Designing a minibinder against an Actinomycetota Nudix hydrolase

The target was a Nudix hydrolase domain-containing protein from Actinomycetota, possibly a single domain of it.

Target sequence: MTLPRISVSVKAAILHDDQVLLLSYDDHSGFHYNLPGGKAQEGENLRAAVHRKVAQETGLAVAADRLLLVTEYVPAAWNNEFGTVHKTQFTFLARPLGNTTTPRFQDPPDPIQVGFEWTPVDRLTEVYLLPRIGEPLVAALHGRLRDPFIDRW

Starting minibinder: GRIDVRLPDATIRVVAFRDRSGRAMVQVDINVYEKGPGDLAILRRRFAFLLPVRDAARLRRILEHMRERFAGDPKMREVWQRAIEALDEALS

Modelled complex:
């Protein structure tokens, strides 16, 4: 039995040498990018969730820093275009802690993830991010985002 | 197999291997550098892809899309073209 609830997730904009780490996916929605991250667990604070999910998805140790933006998806408002689950996603700035910035693929690999790339901040709007947060993300990274609440997907 | 390609401002590596469960996999790694102060090479872009060898045609299509993404950048277009050729060679 499942009860209706809002899915809470965290994402990390991992910043290194003016570049952000993106993961690439190729599934039924086509080729696209997303930030590393995932669902928070009950009893876990969101910055801890960033550390855990980044380690799981990339093998990198990161420190979660300031909140950059929050994204909301309300399925009915989008006629379920991006699925039937109400989602709230907190995107944090993060910085590598370890001696390497080379991500590792999961073992076993995530079947829908096909790759990763380090992308310069000023090129983030050149890629197809889902959710479509490229412009507000660049603004937030430059300290220029006036309203961090992004109620689109 | 393993194919290493060195270009003036980039390296490309394609490796076919078996993972821990015995599944045939292919990984493509691309590093792109720019000249910095004093002719120092600065790593500016890094890409990696990992798919099963049975999905090689799909991987090839992804590399073709990347080539199109960089169509206005002759250096990067060459990098992606050479990555496609290296993939074909490694799996031939």
């Amino acid at each position: 039995m499942t009860l209706p609830r809002i899915s809470v997730s965290v994402k990390a904009a991992i910043l290194h040498d003016d570049q952000v780490l993106l993961l690439s996916y190729d599934d039924h929605s086509g080729f696209h990018y997303n930030l590393p991250g995932g669902k928070a667990q009950e009893g876990e604070n969101l910055r801890a969730a960033v550390h855990r999910k980044v380690a799981q998805e990339t093998g990198l140790a990161v420190a979660a820093d300031r909140l950059l933006l929050v994204t909301e998806y309300v399925p009915a408002a989008w006629n379920n275009e991006f699925g039937t689950v109400h989602k709230t996603q907190f995107t944090f700035l993060a910085r590598p802690l370890g001696n390497t910035t080379t991500p590792r693929f999961q073992d076993p690999p995530d079947p829908i993830q096909v790759g990763f790339e380090w992308t310069p901040v000023d090129r983030l709007t050149e890629v197809y991010l889902l959710p479509r947060i490229g412009e507000p993300l660049v603004a937030a990274l430059h300290g220029r985002l006036r309203d961090p609440f992004i109620d689109r997907w | 197999g393993r194919i290493d390609v060195r270009l003036p401002d980039a390296t490309i590596r394609v490796v076919a291997f078996r993972d821990r469960s015995g599944r045939a996999m292919v990984q493509v790694d691309i590093n792109v550098y720019e000249k910095g102060p004093g002719d120092l090479a600065i790593l500016r872009r890094r890409f990696a892809f990992l798919l099963p060898v049975r999905d090689a045609a799909r991987l090839r299509r992804i590399l073709e899309h990347m080539r199109e993404r960089f169509a206005g950048d002759p250096k990067m277009r060459e990098v992606w073209q050479r990555a496609i050729e290296a993939l074909d060679e490694a799996l031939s």

All structures and effects described here were computed from models of the binding interface, and none was measured.

Round 1 tried Met66Gln in the binder's first helix, and predicted binding was essentially unchanged. The methionine had packed against the target's Phe31, whereas the glutamine hydrogen-bonded to the target's Tyr33. A nonpolar contact had apparently been traded for a polar one of similar worth. The starting design remained the incumbent, the best design so far.

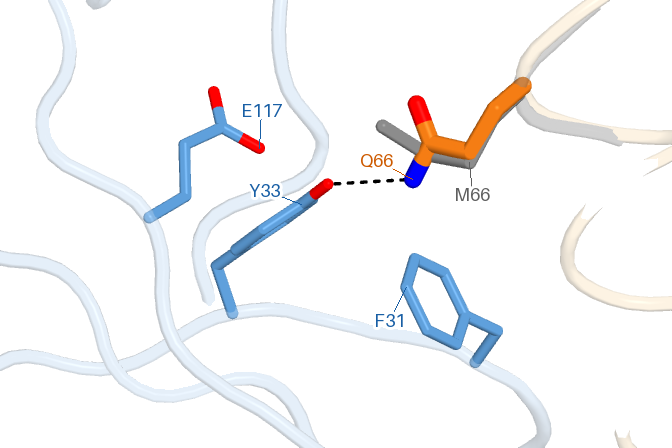
Met66Gln, with the old side chain in gray, the new one in orange, and target residues Phe31, Tyr33 and Glu117 in blue. Here and below, any dashes link polar atoms that lie close in one sampled model; the description keeps to bonds found in a majority of the models.

Round 2 introduced Leu51Met/Arg58Asp, which made predicted binding far weaker. In the incumbent, Leu51 on the binder's fourth strand rested against target Val114, while Arg58 on the first helix formed a salt bridge with target Asp26 and hydrogen-bonded to its backbone. The variant could not be placed reliably on the target. Putting one carboxylate near another plausibly caused repulsion, although the two substitutions were not tested separately.

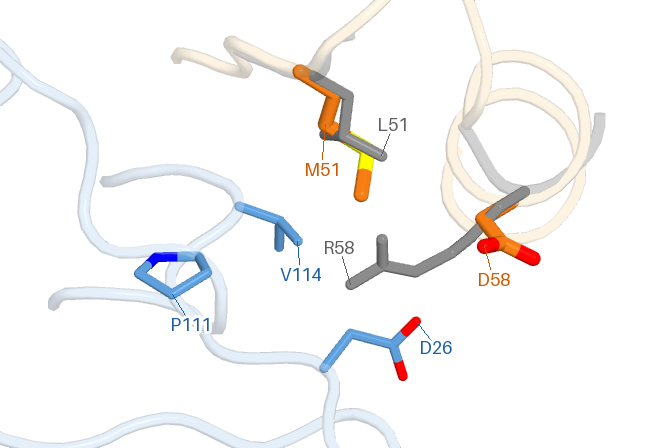
Leu51Met/Arg58Asp near target Asp26, Pro111 and Val114, with the variant overlaid on the earlier design's pose.

In round 3, Arg45Tyr/Met66Gln gave stronger predicted binding and became the incumbent. On the fourth strand, Tyr45 gave up the arginine's salt bridge with target Glu117 but kept its packing against target Pro120, which the binder's Arg44 now touched too. Gln66 again hydrogen-bonded to target Tyr33. Since Met66Gln alone had been neutral, the tyrosine was the likely source of the gain, perhaps because a flat aromatic ring fits well against a proline.

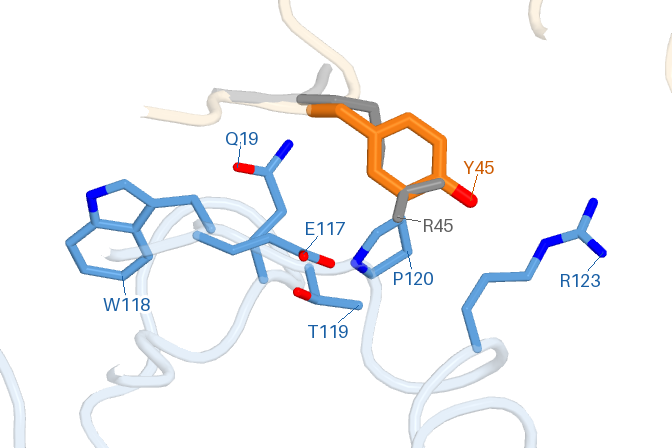
Arg45Tyr beside target Gln19, Glu117, Trp118, Thr119, Pro120 and Arg123.

Phe47Leu/Leu50Trp followed in round 4, and predicted binding was much weaker. Both positions lay on the fourth strand, which paired backbone to backbone with a target strand. Phe47 had packed on target Glu117, and Leu50 had touched target Phe105 while making a backbone hydrogen bond with Val114. The binder shifted, leaving Leu47 grazing target Phe116, Trp50 without a lasting contact, and Ala48 parted from target Phe105. Either substitution could have upset the pairing.

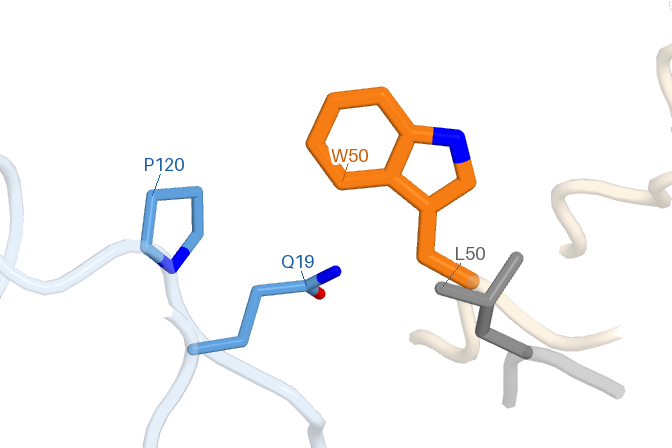
Leu50Trp, with the old binder overlaid on the new pose and target Gln19 and Pro120 drawn.

Round 5 tested Leu50Phe/Arg58Trp. Predicted binding weakened sharply, and no dependable pose emerged. The leucine had packed on target Phe105, and the arginine had paired with target Asp26. Tryptophan cannot form that salt bridge, which offered a plausible explanation, but without a pose the phenylalanine's part could not be judged.

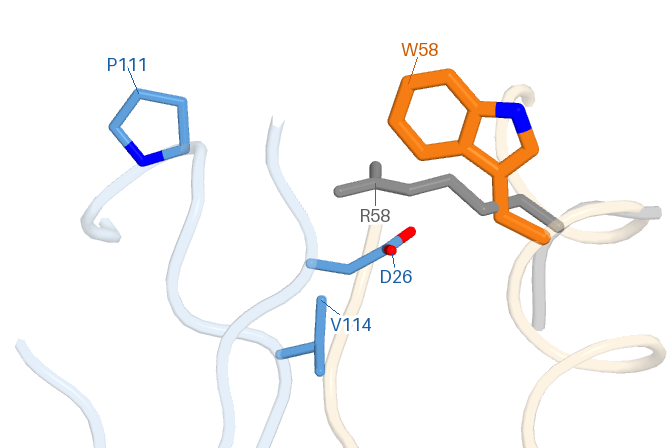
Arg58Trp near target Asp26, Pro111 and Val114, with the variant placed on the earlier design's pose.

With Arg46Glu/Ala48Pro in round 6, predicted binding was far weaker. The binder's Arg46 and Ala48 had made backbone hydrogen bonds with target Trp118 and Phe116, respectively. The variant docked differently, with Glu46 forming salt bridges to target Lys39 and Lys53 and Pro48 only brushing Ile112. Proline has no amide hydrogen to donate, so it may have broken the strand pairing, while the reversed charge may have favored the lysines.

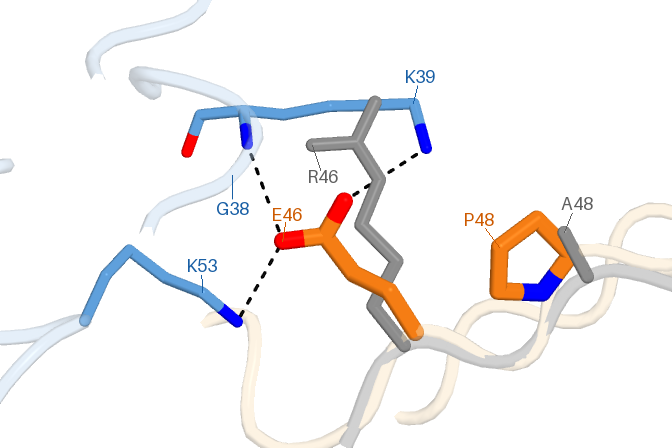
Arg46Glu/Ala48Pro with target Gly38, Lys39 and Lys53, the old binder overlaid on the new pose.

Round 7 brought Arg46Met/Arg58Trp and a large drop in predicted binding strength. Met46 kept the backbone bond and packing with target Trp118 but lost the arginine's contacts with Thr102. Trp58 lay against target Pro111 and no longer engaged Asp26. The binder's Ala48 and Ile62 also lost their packing on target Phe116 and Phe31, respectively. Every replacement of Arg58 had accompanied a steep decline, which suggested that its salt bridge mattered, though it had never been changed alone.

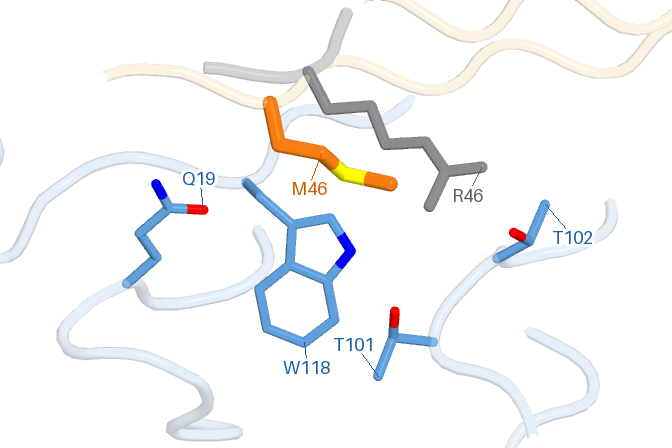
Arg46Met among target Gln19, Thr101, Thr102 and Trp118.

Round 8 made the substitutions Leu51Tyr/Ile62Ala, and predicted binding was weaker. Tyr51 still touched target Val114 and added packing and a hydrogen bond with Asp26. On the binder's helix, Ile62 had reached target Asp26, Phe31 and Val114, whereas alanine reached only Phe31, a ring that the binder's His65 no longer touched. Thinner nonpolar packing may have outweighed the new hydrogen bond, although the tyrosine itself could have been unfavorable.

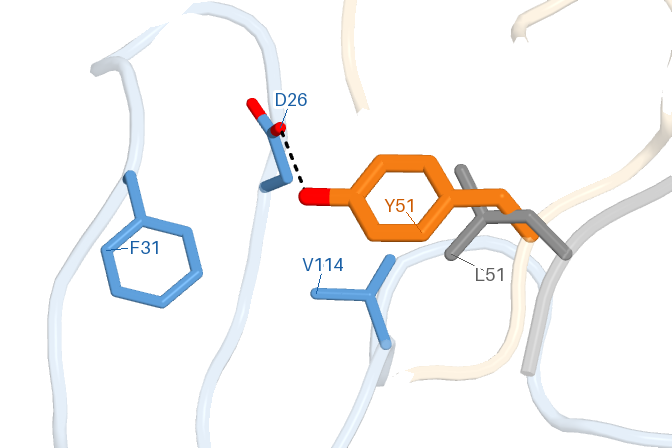
Leu51Tyr next to target Asp26, Phe31 and Val114.

Arg46Ile/Gln66Ile, in round 9, left predicted binding about level, so the incumbent stayed. Ile46 held on to target Trp118 through backbone and side chain but lost Thr102. Ile66 exchanged the hydrogen bond to target Tyr33 for packing on Phe31, and the binder's Arg69 gained contact with target Val127. Because Ile46 made the same contacts as Met46, losing Thr102 seemed an insufficient explanation for round 7.

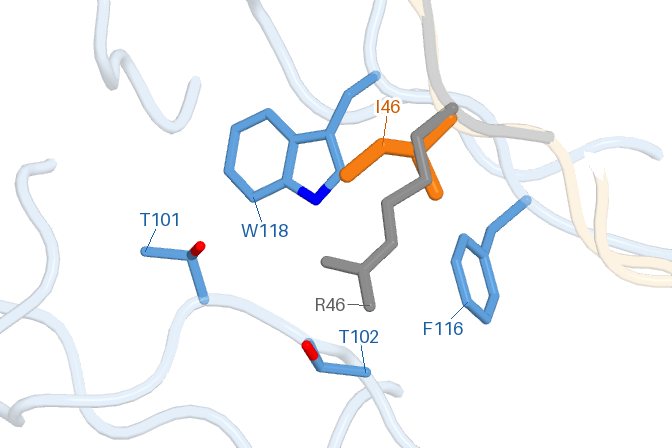
Arg46Ile with target Thr101, Thr102, Phe116 and Trp118.

In round 10, Leu43Thr/Arg69Val weakened predicted binding. Thr43 preserved the hydrogen bond to target Gln19, which ran through the backbone. Arg69, on the binder's helix, had hydrogen-bonded to target Tyr33 and formed a salt bridge with Glu117, but the short, uncharged valine merely grazed Arg123. The binder's Phe70 gained packing on target Arg123, while its Arg46 lost the hydrogen bond to target Thr102. The missing Arg69 interactions were the likelier cause, though this was not isolated.

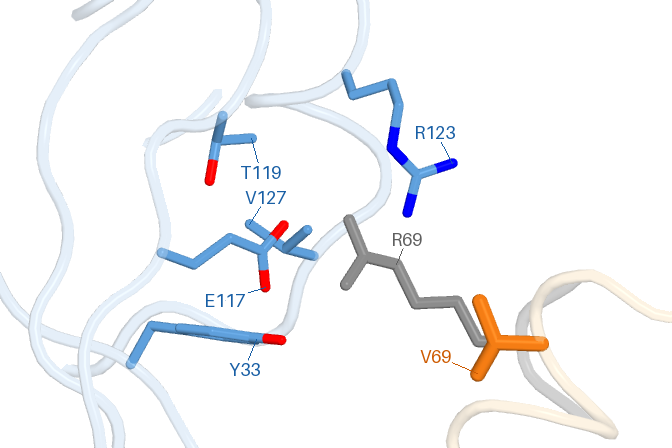
Arg69Val near target Tyr33, Glu117, Thr119, Arg123 and Val127.

Round 11 tried Arg46Gln alone, and predicted binding was stronger. Glutamine retained the hydrogen bond to target Thr102 and both the backbone bond and packing with Trp118. Its remaining packing moved from Thr102 to Phe116, and the binder's Gln27 picked up contact with target Phe105. The arginine had made no salt bridge here, so a shorter, neutral side chain that could still hydrogen-bond may have fitted better beside the aromatic rings. This variant became the incumbent.

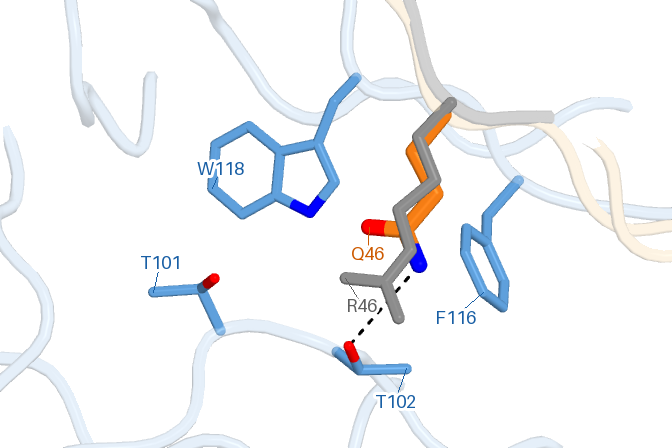
Arg46Gln amid target Thr101, Thr102, Phe116 and Trp118.

For Asp19Asn/Gln66Met in round 12, predicted binding hardly moved, and neither substitution was kept. Position 19, on the binder's second strand, had no persistent target contact in either form. Met66 returned to target Phe31 at the expense of the Tyr33 hydrogen bond. The binder's Gln46 lost its bond to target Thr102, and both Gln46 and Ala48 lost packing on target Phe116, with little apparent cost.

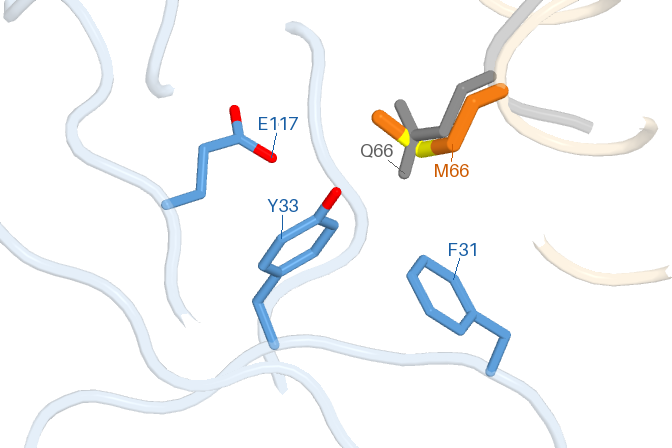
Gln66Met beside target Phe31, Tyr33 and Glu117.

Round 13 tested Val15Ala, with no appreciable change in predicted binding. Neither side chain at this site on the binder's second strand made regular contact with the target, so trimming it probably left the interface undisturbed. The incumbent was retained.

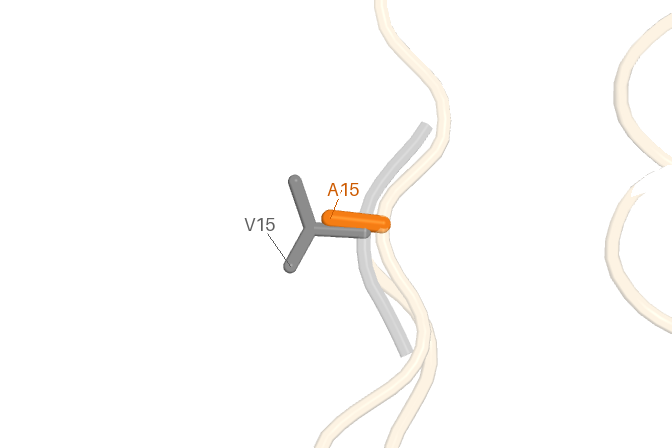
Val15Ala, with no target residue close enough to be drawn.

Phe47Tyr/Ile62Met came in round 14 and made predicted binding far weaker. The binder's Phe47 had lain against target Glu117, and its Ile62 against target Phe31 and Val114. Adding a hydroxyl and replacing a branched side chain with a flexible one look like mild changes, yet the variant had no reliable pose. There were thus no new contacts to explain the loss.

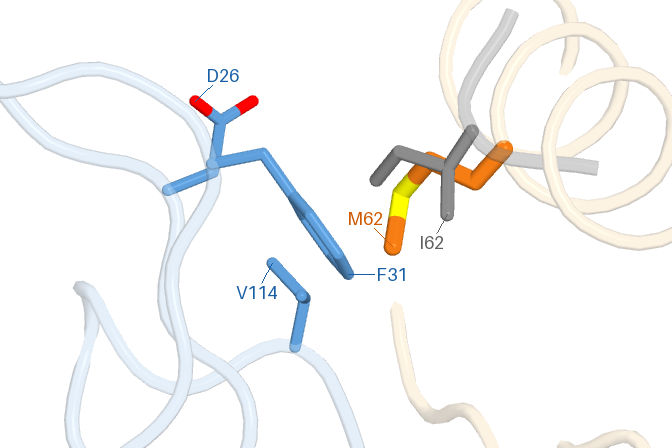
Ile62Met with target Asp26, Phe31 and Val114.

Round 15 introduced Arg44Phe/Ala48Met. Predicted binding was stronger, and the pair passed into the incumbent. Phe44 packed on target Pro120, as the arginine had, and added a backbone hydrogen bond to Gln19. Met48 kept alanine's contacts with target Phe105 and Phe116, including the backbone bond, and extended to Thr102 and Pro103. Meanwhile the binder's Gln27 lost target Phe105, and its Gln46 lost the Thr102 bond and Phe116 packing. Methionine may have filled this largely nonpolar patch more fully, but the credit could not be divided between the substitutions.

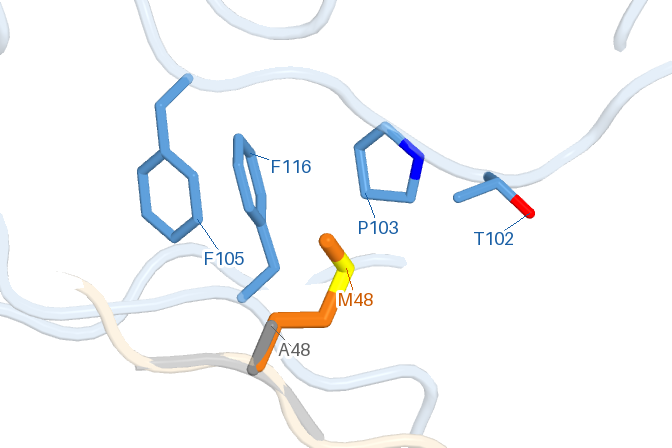
Ala48Met among target Thr102, Pro103, Phe105 and Phe116.

In round 16, Tyr45Ile/Phe47Tyr led to much weaker predicted binding. By then the binder's Tyr45 packed on target Thr119 and Pro120 and hydrogen-bonded to Arg123. Isoleucine touched Glu117 and Pro120 but had no hydroxyl for that bond. Tyr47 still packed on target Glu117, and Met48 lost target Thr102. New packing by the binder's Phe44, Phe49 and Ile62 did not compensate. Losing the Tyr45 ring was one plausible cause, but Phe47Tyr had also featured in round 14, so both remained suspect.

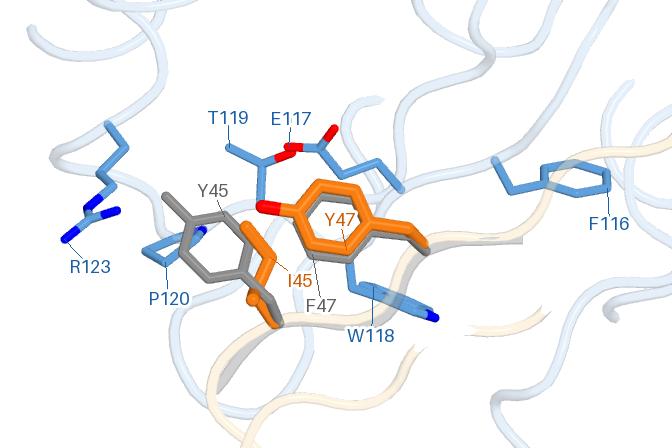
Tyr45Ile/Phe47Tyr along target Phe116, Glu117, Trp118, Thr119, Pro120 and Arg123.

Round 17 tried Phe49Tyr/Leu50Tyr on the fourth strand, and predicted binding stayed about the same. Phe49 had only skimmed the target, whereas Tyr49 packed on its Val114. Tyr50 kept the leucine's Phe105 packing and Val114 backbone bond and also reached target Pro109, while the binder's Arg23 gained a salt bridge with target Asp107. The extra contacts brought no clear benefit, so the incumbent stood. Position 50 could evidently hold a ring, so aromatic bulk there was not enough to explain rounds 4 and 5.

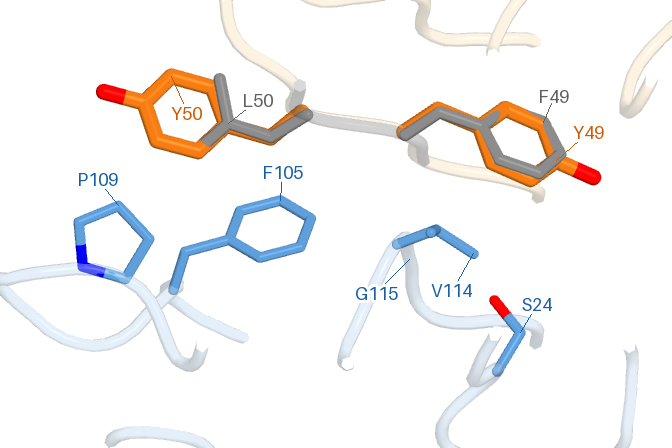
Phe49Tyr/Leu50Tyr near target Ser24, Phe105, Pro109, Val114 and Gly115.

With Phe49Ile alone in round 18, predicted binding was far weaker. The phenylalanine had lightly touched target Ser24, Phe105, Val114 and Gly115, and the isoleucine packed on Val114. The binder's Tyr45, however, left target Thr119 and Pro120 for Glu117, and its Ile62 lost target Val114. Direct contacts at position 49 did not explain the decline. Since tyrosine had been tolerated, a ring there may help keep the binder's strand and helix in position.

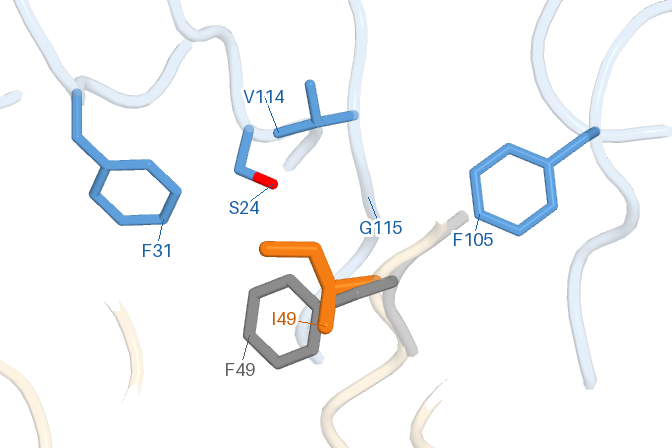
Phe49Ile with target Ser24, Phe31, Phe105, Val114 and Gly115.

The best design overall was the incumbent from round 15, carrying Arg44Phe/Arg45Tyr/Arg46Gln/Ala48Met/Met66Gln. Its predicted binding was far stronger than that of the starting design, and its interface was modelled with confidence.

Final minibinder: GRIDVRLPDATIRVVAFRDRSGRAMVQVDINVYEKGPGDLAILFYQFMFLLPVRDAARLRRILEHQRERFAGDPKMREVWQRAIEALDEALS

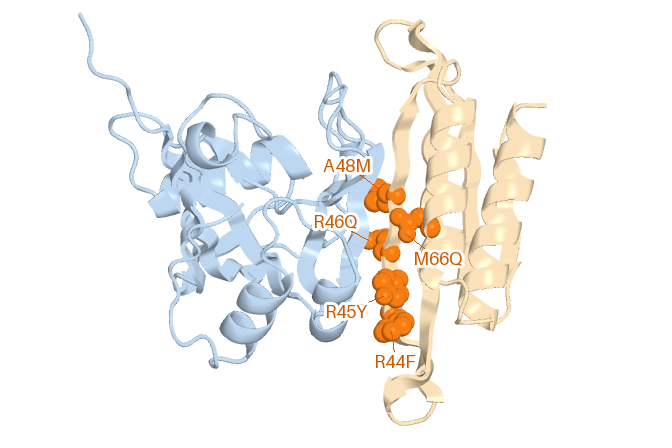
The whole final complex, with the target in pale blue, the binder in pale orange and the side chains that differ from the start as orange spheres.

Against this target, the predictions favored a binder strand whose positions 46, 48 and 50 paired through the backbone with target Trp118, Phe116 and Val114, with positions 43 and 44 bonding to target Gln19. The preferred side chains were uncharged: tyrosine at 45 against target Pro120 and Arg123, glutamine at 46 beside target Trp118 and, as a pair, phenylalanine at 44 by target Pro120 with methionine at 48 by target Phe105 and Phe116. The predictions also favored keeping Phe47, an aromatic ring at 49, and leucine at 50 and 51, although 50 accepted tyrosine alongside Tyr49.

On the binder's helix, they favored arginines at 58 and 69, facing target Asp26 and Glu117, and isoleucine at 62 against target Phe31 and Val114. Position 66 tolerated glutamine, methionine or isoleucine. The changes to avoid were proline in the pairing strand, glutamate at 46, isoleucine at 49, and replacement of Tyr45, Phe47, Arg58, Ile62 or Arg69. Of these warnings, only the one at position 49 rested on a substitution tested alone.